# Reading a minibinder's interface with a Pseudomonas immunity protein

The starting design was a 94-residue minibinder set against immunity protein 10 of a Pseudomonas polymorphic toxin system. Nothing was measured in a lab: every structure and every effect on binding here was computed.

Target sequence: MDSVKILIIKNGKRQSAELLCDSENLSITFVMADGYRNSYFGDDFYKCLGHVREDHRDVTFLCKGAKINVHPSTMSSQMSLGVKAYELTLGKQAFRSDLVSIFDYEENNLTNEPEVQEEFFMRWVESDISDE

Starting binder: RRRRFHEPEIDPGASLSDLLIAPPGREISEEKIEALREEFSPEEIAEAFEEAIALQRRLIRGPRNPNNPEHRERIRRRARENIAALQELQERFQ

Structure prediction before any mutation:
Amino acid sequence: MDSVKILIIKNGKRQSAELLCDSENLSITFVMADGYRNSYFGDDFYKCLGHVREDHRDVTFLCKGAKINVHPSTMSSQMSLGVKAYELTLGKQAFRSDLVSIFDYEENNLTNEPEVQEEFFMRWVESDISDE
Amino acid sequence: RRRRFHEPEIDPGASLSDLLIAPPGREISEEKIEALREEFSPEEIAEAFEEAIALQRRLIRGPRNPNNPEHRERIRRRARENIAALQELQERFQ
């Protein structure tokens, strides 16, 4: 069980929250300072974080995993259980320098709707990236 | 226009496992495999794959009393598939 701290905004207040990442259950337990605690299961930690955010639409999660244009590759799940993911730009290839941790700080282009992230990913896949 | 492989200077903090994570929509190229074999020892490469496989094996073992048995079984199946894929990729470094 690995503990990760992130910043959130709840009721207009910036505060720290904790994510307990359980690689045995493949779950994230979301913990807030007021004692709130709940567990979310997924096929990798990126998906687990998606379920946390779906259940807490009133919270802003200040991390890369909440960013509209951040999505793991297949290898991201295999090598990192989805902790590492790619920050994507429409019409451009993804490079190693675009690899980020889903827990890295971010304050722009966030969503609590994983469907928005999947829609962006499909648009990226369909954009003219390859001239091969 | 051909896709061009650009290798920026290796970040001193980048782990070998990070370097092995291919972007979406691509398999790691033979050119990239050769570059990694020149920069890292066979032992270092084996350790990176063993770490990744160990994560998947932990998912297979899992907790004794799982909170969600249907999720557990799906995760075990996916973990076995991931180990096979990692072992197949590791063979390309041989």
């Amino acid at each position: 069980m690995d503990s990760v701290k992130i910043l959130i905004i709840k009721n207009g207040k910036r505060q720290s929250a904790e994510l307990l990442c359980d690689s045995e259950n493949l779950s994230i337990t979301f913990v807030m300072a007021d004692g709130y605690r709940n567990s979310y299961f997924g096929d990798d930690f990126y998906k687990c974080l998606g379920h946390v955010r779906e259940d807490h639409r009133d919270v802003t999660f200040l991390c890369k995993g909440a960013k509209i244009n951040v999505h793991p590759s297949t290898m991201s799940s295999q090598m990192s259980l989805g902790v590492k993911a790619y920050e994507l730009t429409l019409g451009k290839q993804a490079f190693r320098s675009d690899l980020v941790s889903i827990f890295d700080y971010e304050e722009n282009n966030l969503t609590n709707e994983p469907e928005v992230q999947e829609e962006f990913f499909m648009r990226w896949v369909e954009s003219d990236i390859s001239d091969e | 226009r051909r896709r061009r492989f650009h290798e920026p200077e290796i970040d001193p903090g980048a782990s070998l496992s990070d370097l092995l994570i291919a972007p979406p929509g691509r398999e790691i190229s033979e050119e990239k495999i050769e570059a990694l074999r020149e920069e890292f020892s066979p032992e270092e490469i084996a350790e990176a794959f063993e770490e990744a496989i160990a994560l998947q094996r932990r998912l297979i073992r899992g907790p004794r009393n799982p909170n969600n048995p249907e999720h557990r079984e799906r995760i075990r199946r996916r973990a076995r598939e991931n180990i096979a894929a990692l072992q197949e990729l590791q063979e390309r470094f041989q």

The binder's first helix placed Asp18 in a salt bridge with target Lys84. In the following loop, Ile21 nestled among target Met75, Ser76, Met79, Lys84, Tyr86 and Leu99, while Pro24 lay against an aromatic patch. Helices 3 and 4 and the loop between them covered a neighboring surface that included target Leu26, Phe41, Asp43 and Gln78.

## 1. Glutamine in place of Arg64

With glutamine in place of binder Arg64, predicted binding was better than for the starting design. The arginine, in a loop, had no steady partner, whereas glutamine brushed target Glu24, Asn25 and Phe41. Binder Asn65 also settled on that phenylalanine, so the gain may have come from a better-seated loop. This mutant became the running best.

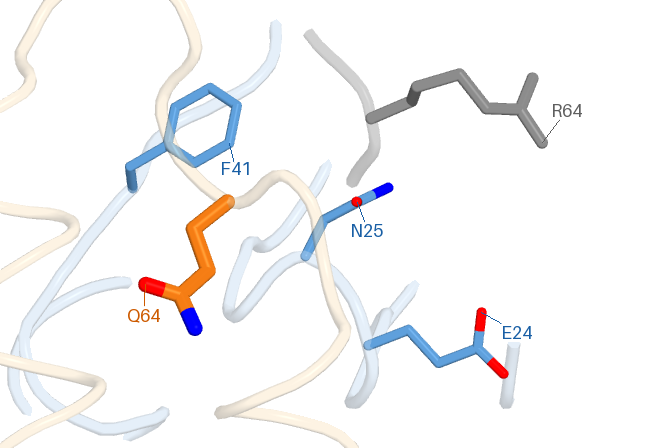
Glutamine (orange) in place of binder Arg64 (gray, overlaid on the new pose), with target Glu24, Asn25 and Phe41 in blue. Dashes in these pictures mark polar contacts in a single prediction; some don't hold up in repeat predictions, and the text doesn't count them.

## 2. Proline in place of Ala85

Proline in place of binder Ala85 was predicted to reduce binding sharply relative to the running best. The alanine had only grazed target Gln78, but with proline the pose shifted and hydrogen bonds to target Gln93 and Ser77 disappeared. Proline cannot donate a backbone hydrogen bond and probably distorted helix 4. The edit was dropped.

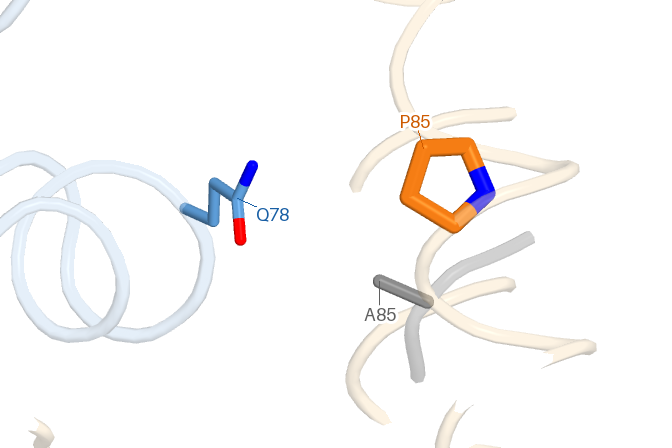
Proline in place of binder Ala85, with target Gln78.

## 3. Isoleucine in place of Ser17, tyrosine in place of Asp18

Judged against the running best, this helix 1 mutant had a far looser modelled hold. Isoleucine lost serine's faint contact with target Met79. Tyrosine gave up the salt bridge to target Lys84 and the contact with Leu99, lying instead on target Met79 and Ser80 in a shifted pose. The lost charge pair was a plausible cause, though neither edit was isolated. Neither was kept.

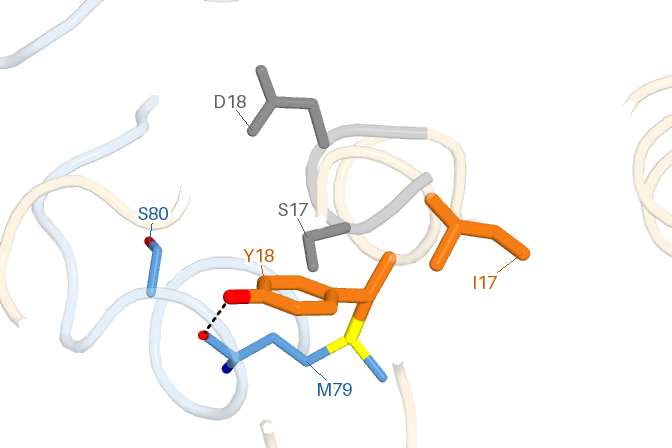
Isoleucine and tyrosine in place of binder Ser17 and Asp18, with target Met79 and Ser80 and the old binder overlaid on the new pose.

## 4. Tryptophan in place of Asp18, valine in place of Asn65

With these two edits, predicted binding came out much weaker than for the running best, and both were discarded. Binder Asp18 had paired with target Lys84, and Asn65 had rested on target Phe41. The mutant could not be placed reliably, so there were no new contacts to show which loss mattered.

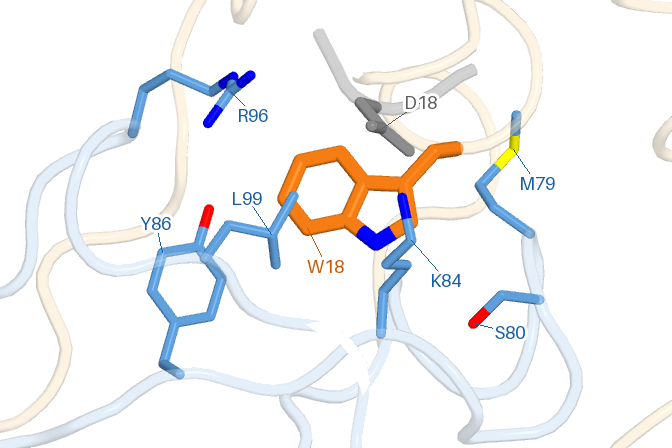
Tryptophan in place of binder Asp18, overlaid on the earlier pose, with target Met79, Lys84, Arg96 and Leu99.

## 5. Serine in place of Pro24

Computed affinity turned out far lower with serine in place of binder Pro24, and the running best stood. Proline had fitted against target Ser73, Tyr86, Phe121 and Trp124; the mutant had no dependable pose. A proline ring both stiffens a loop and stacks well on aromatic faces, and small, polar serine probably did neither job.

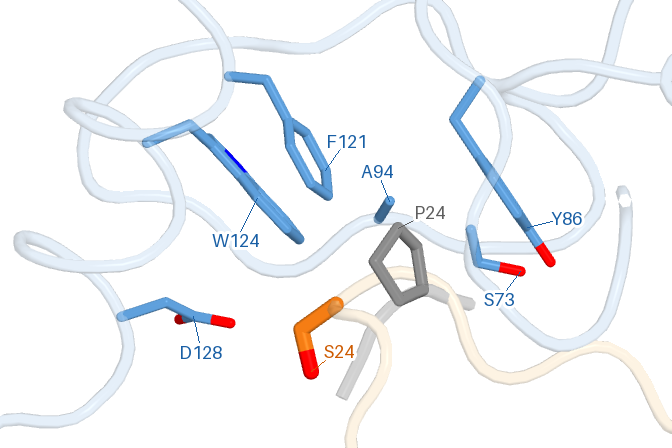
Serine in place of binder Pro24, with target Ser73, Tyr86, Phe121 and Trp124.

## 6. Leucine in place of Arg1, lysine in place of Ala22

In this mutant, the predicted bond with the target was far weaker than in the running best. Binder Arg1 had made no lasting contact, while Ala22 touched target Met75 and hydrogen-bonded through its backbone to target Ser73. A long, charged lysine may have crowded this close-fitting loop, but the pose was too uncertain to tell. Both edits were dropped.

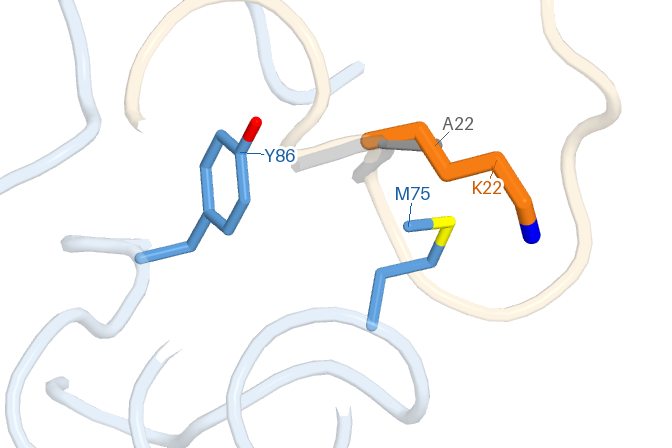
Lysine in place of binder Ala22, overlaid on the earlier pose, with target Met75 and Tyr86.

## 7. Tryptophan in place of Ser17, histidine in place of Arg26

Against the running best, the prediction for this pair was far worse, and it was set aside. Binder Ser17 had skimmed target Met79, and Arg26, in a loop, had hydrogen-bonded to target Gln93. Tryptophan's bulk may have been hard to accommodate, but no trustworthy pose emerged to explain the result.

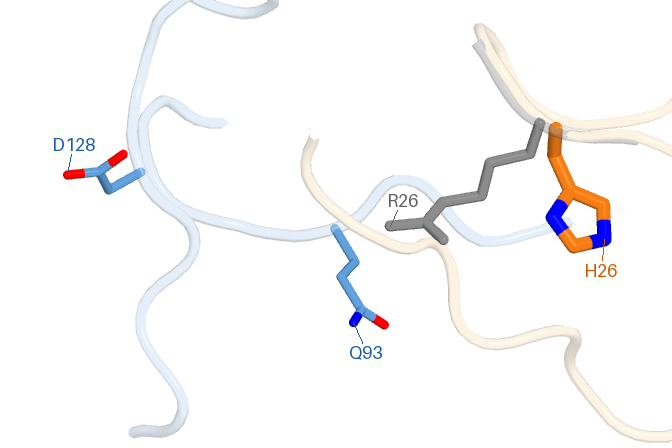
Histidine in place of binder Arg26, with target Gln93 and Asp128.

## 8. Tryptophan in place of Asp18, threonine in place of Gln64

The modelled effect of these edits was to reduce binding, so the running best stayed. Tryptophan leaned on target Lys84 and Leu99 but could not form aspartate's salt bridge. Threonine lost glutamine's light contacts, and binder Asn65 left target Phe41. Every mutant with an aromatic at binder position 18 had fared worse, suggesting that the charge mattered, although each carried a second edit.

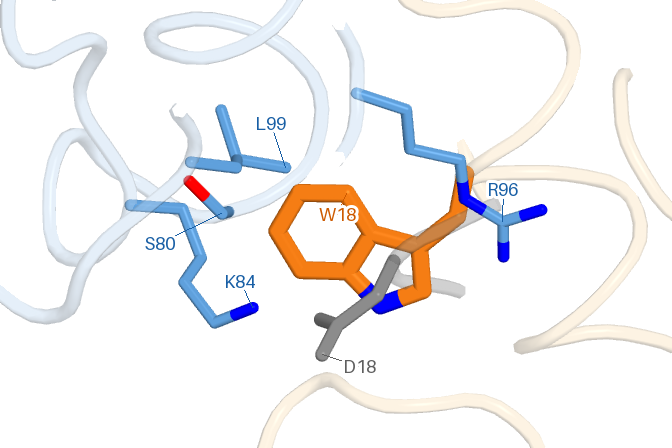
Tryptophan in place of binder Asp18, with target Ser80, Lys84, Arg96 and Leu99.

## 9. Alanine in place of Arg26, glycine in place of Ala52

This mutant's predicted grip was looser than that of the running best. Removing the arginine cost the hydrogen bond to target Gln93. In helix 3, Ala52 had pressed its methyl group on target Met79, whereas glycine only grazed that residue and Gln78. Glycine also tends to destabilize helices, which may have added to the cost. Neither edit was carried forward.

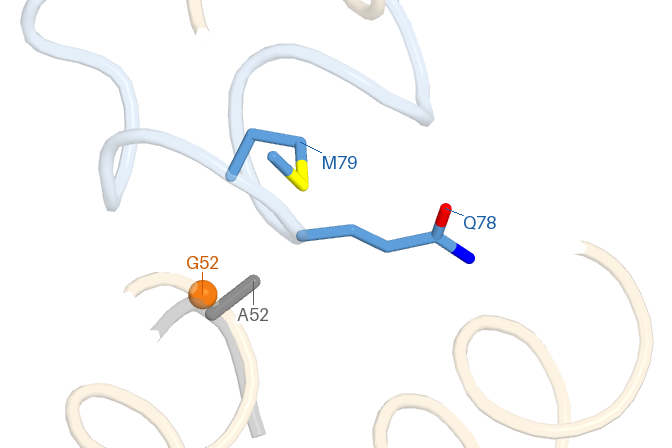
Glycine in place of binder Ala52, with target Gln78 and Met79.

## 10. Glutamate in place of Ser17, glutamine in place of Lys32

With this pair, computed binding came out stronger than for the running best. Glutamate lay against target Met79, which serine had hardly reached, presumably using the carbon stem of its longer side chain. Glutamine, in helix 2, lightly met target Arg96, where lysine had made no steady contact.

Elsewhere, binder Glu7 reached target Phe95 and the binder's Leu19 backbone hydrogen-bonded to target Arg96, while binder Ala22 left target Met75. The credit could not be divided, and both edits joined the running best.

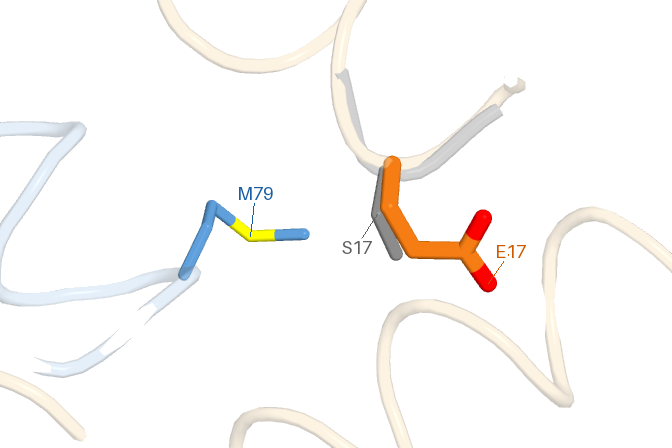
Glutamate in place of binder Ser17, with target Met79.

## 11. Asparagine in place of Leu19, lysine in place of Leu55

Predicted affinity following these edits was higher, and the mutant became the running best. Asparagine kept the backbone hydrogen bond to target Arg96. In helix 3, lysine exchanged leucine's greasy contact with target Leu81 for a hydrogen bond to the backbone of target Met79. Lysine's amino group suits a backbone carbonyl, which may explain the gain, though asparagine could also have contributed.

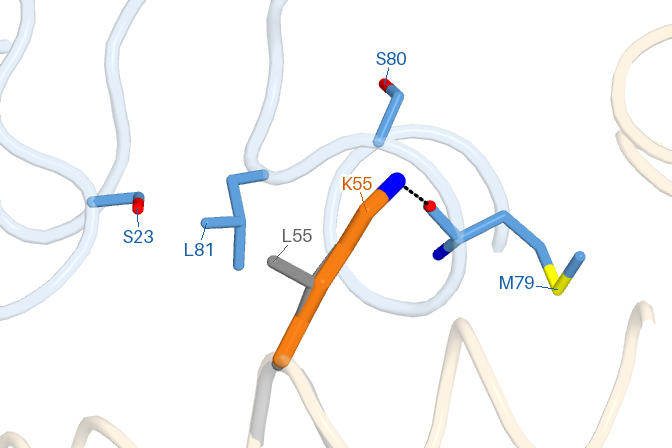
Lysine in place of binder Leu55, with target Ser23, Met79, Ser80 and Leu81.

## 12. Alanine in place of Arg26, glutamate in place of Arg74

This mutant was predicted to bind about as strongly as the running best, and it was not adopted. It lost both the hydrogen bond to target Gln93 and helix 4's salt bridge to target Asp43, while binder Pro8 gained contact with target Phe95. Both polar links therefore looked dispensable. That pointed toward glycine as the problem in mutant 9, although the surrounding sequence had since changed.

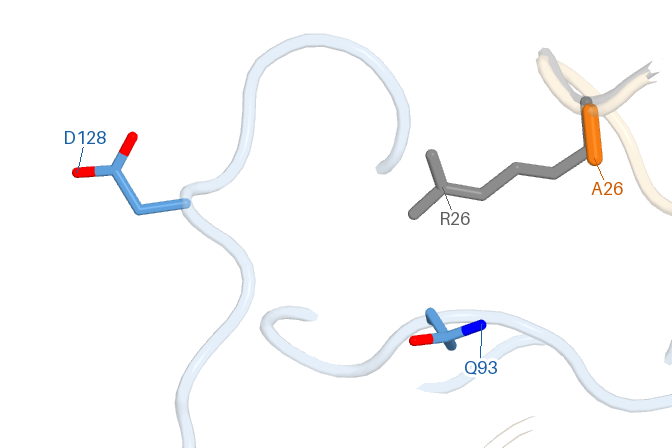
Alanine in place of binder Arg26, with target Gln93 and Asp128.

## 13. Lysine in place of Arg78, glutamate in place of Ala85

These helix 4 edits gave a prediction roughly equivalent to the running best and were not kept. Lysine lost arginine's contact with target Asp43, while glutamate turned alanine's faint touch on target Gln78 into a hydrogen bond. The effects may have cancelled, or both may have been small. The tolerance of glutamate supported a backbone explanation for proline's earlier cost here.

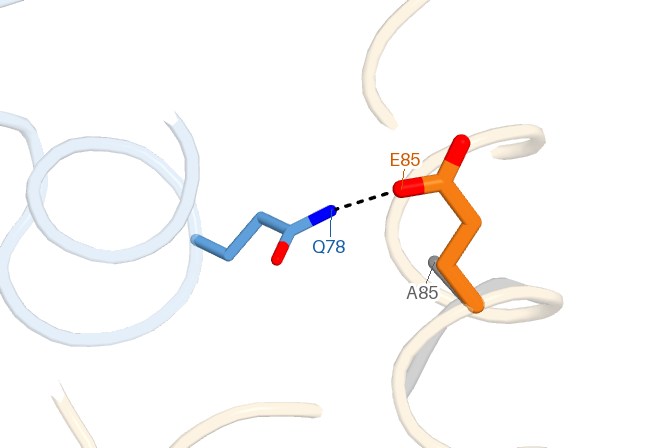
Glutamate in place of binder Ala85, with target Gln78.

## 14. Methionine in place of Glu17

Methionine in place of binder Glu17 did essentially nothing to modelled binding, so the running best kept glutamate. Both side chains rested on target Met79, suggesting that charge mattered little here. Both are also long and flexible, unlike the isoleucine and tryptophan tried earlier alongside other edits.

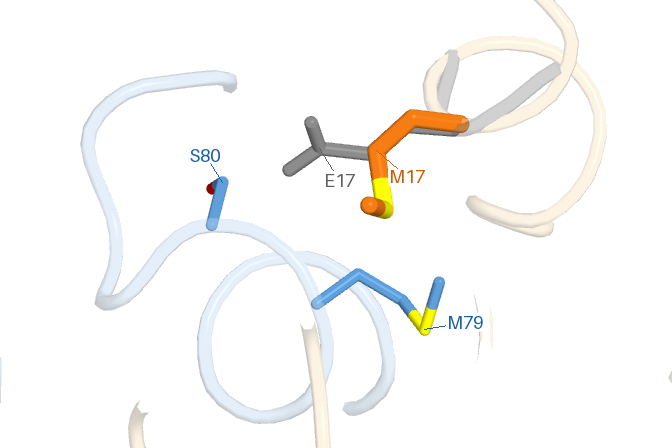
Methionine in place of binder Glu17, with target Met79 and Ser80.

## 15. Tryptophan in place of Ile21

With tryptophan in place of binder Ile21, the expected hold was far looser than for the running best. The ring still touched target Met75, Ser76, Met79 and Leu99 and lay against Tyr86, but the backbone hydrogen bond to that tyrosine vanished, as did the one from binder Ala22 to target Ser73. The extra bulk probably pushed the loop out of register. The edit was dropped.

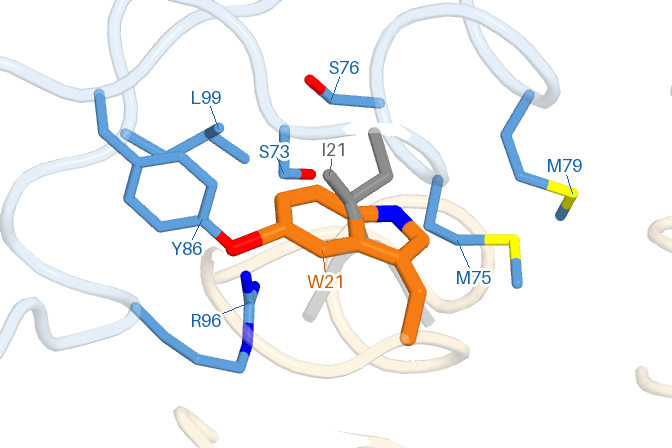
Tryptophan in place of binder Ile21, with target Ser73, Met75, Met79, Tyr86 and Leu99.

## 16. Aspartate in place of Ile21, glutamate in place of Pro24

With these two loop edits, predicted binding came out far weaker than for the running best, and neither was kept. Aspartate hydrogen-bonded to target Ser73 and Tyr86 but lost target Met79, Lys84 and Leu99. Glutamate bonded to target Thr74 and, of the three target aromatics, retained only Phe121. The new hydrogen bonds apparently could not repay the lost packing and the cost of putting charges on a largely nonpolar surface.

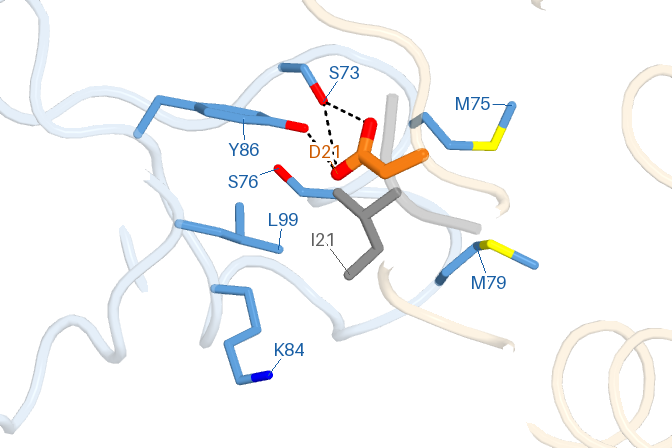
Aspartate in place of binder Ile21, with target Ser73, Met75, Ser76, Met79, Lys84, Tyr86 and Leu99.

## The final design and what the target wants

The best design overall was mutant 11, predicted to bind far better than the start, with a confidently modelled interface. It carried glutamate in place of Ser17, asparagine in place of Leu19, glutamine in place of Lys32, lysine in place of Leu55 and glutamine in place of Arg64.

Final binder: RRRRFHEPEIDPGASLEDNLIAPPGREISEEQIEALREEFSPEEIAEAFEEAIAKQRRLIRGPQNPNNPEHRERIRRRARENIAALQELQERFQ

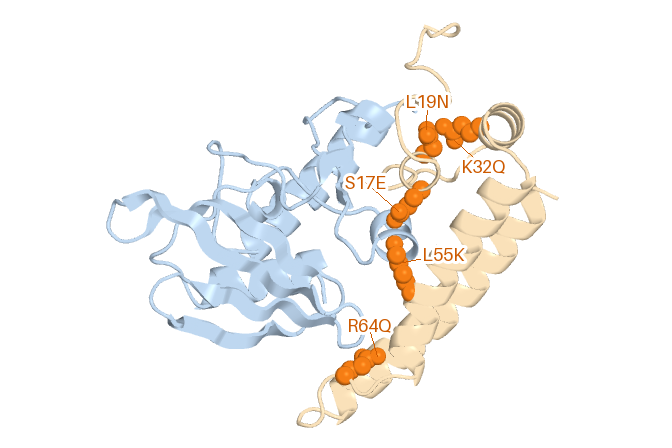
The final complex, with the target pale blue, the binder pale orange and side chains that differ from the start as orange spheres.

Above all, the predictions favored a snug binder loop: a medium-sized hydrophobic residue at 21 among target Met75, Met79 and Leu99, probably a small residue at 22, and proline at 24 against target Tyr86, Phe121 and Trp124. That arrangement preserved the backbone hydrogen bonds to target Ser73 and Tyr86.

Around this loop, and mostly on the evidence of paired edits, they favored aspartate at binder position 18 for target Lys84, and a cluster on target Met79 made of a long, flexible side chain at 17, alanine at 52 and lysine at 55. Glutamine suited binder position 64, while the arginines at 26, 74 and 78 appeared replaceable.

The predictions argued against bulk or charge at binder positions 21 and 22, polar replacements for Pro24, aromatics at 18, and proline or glycine in the helices that face the target.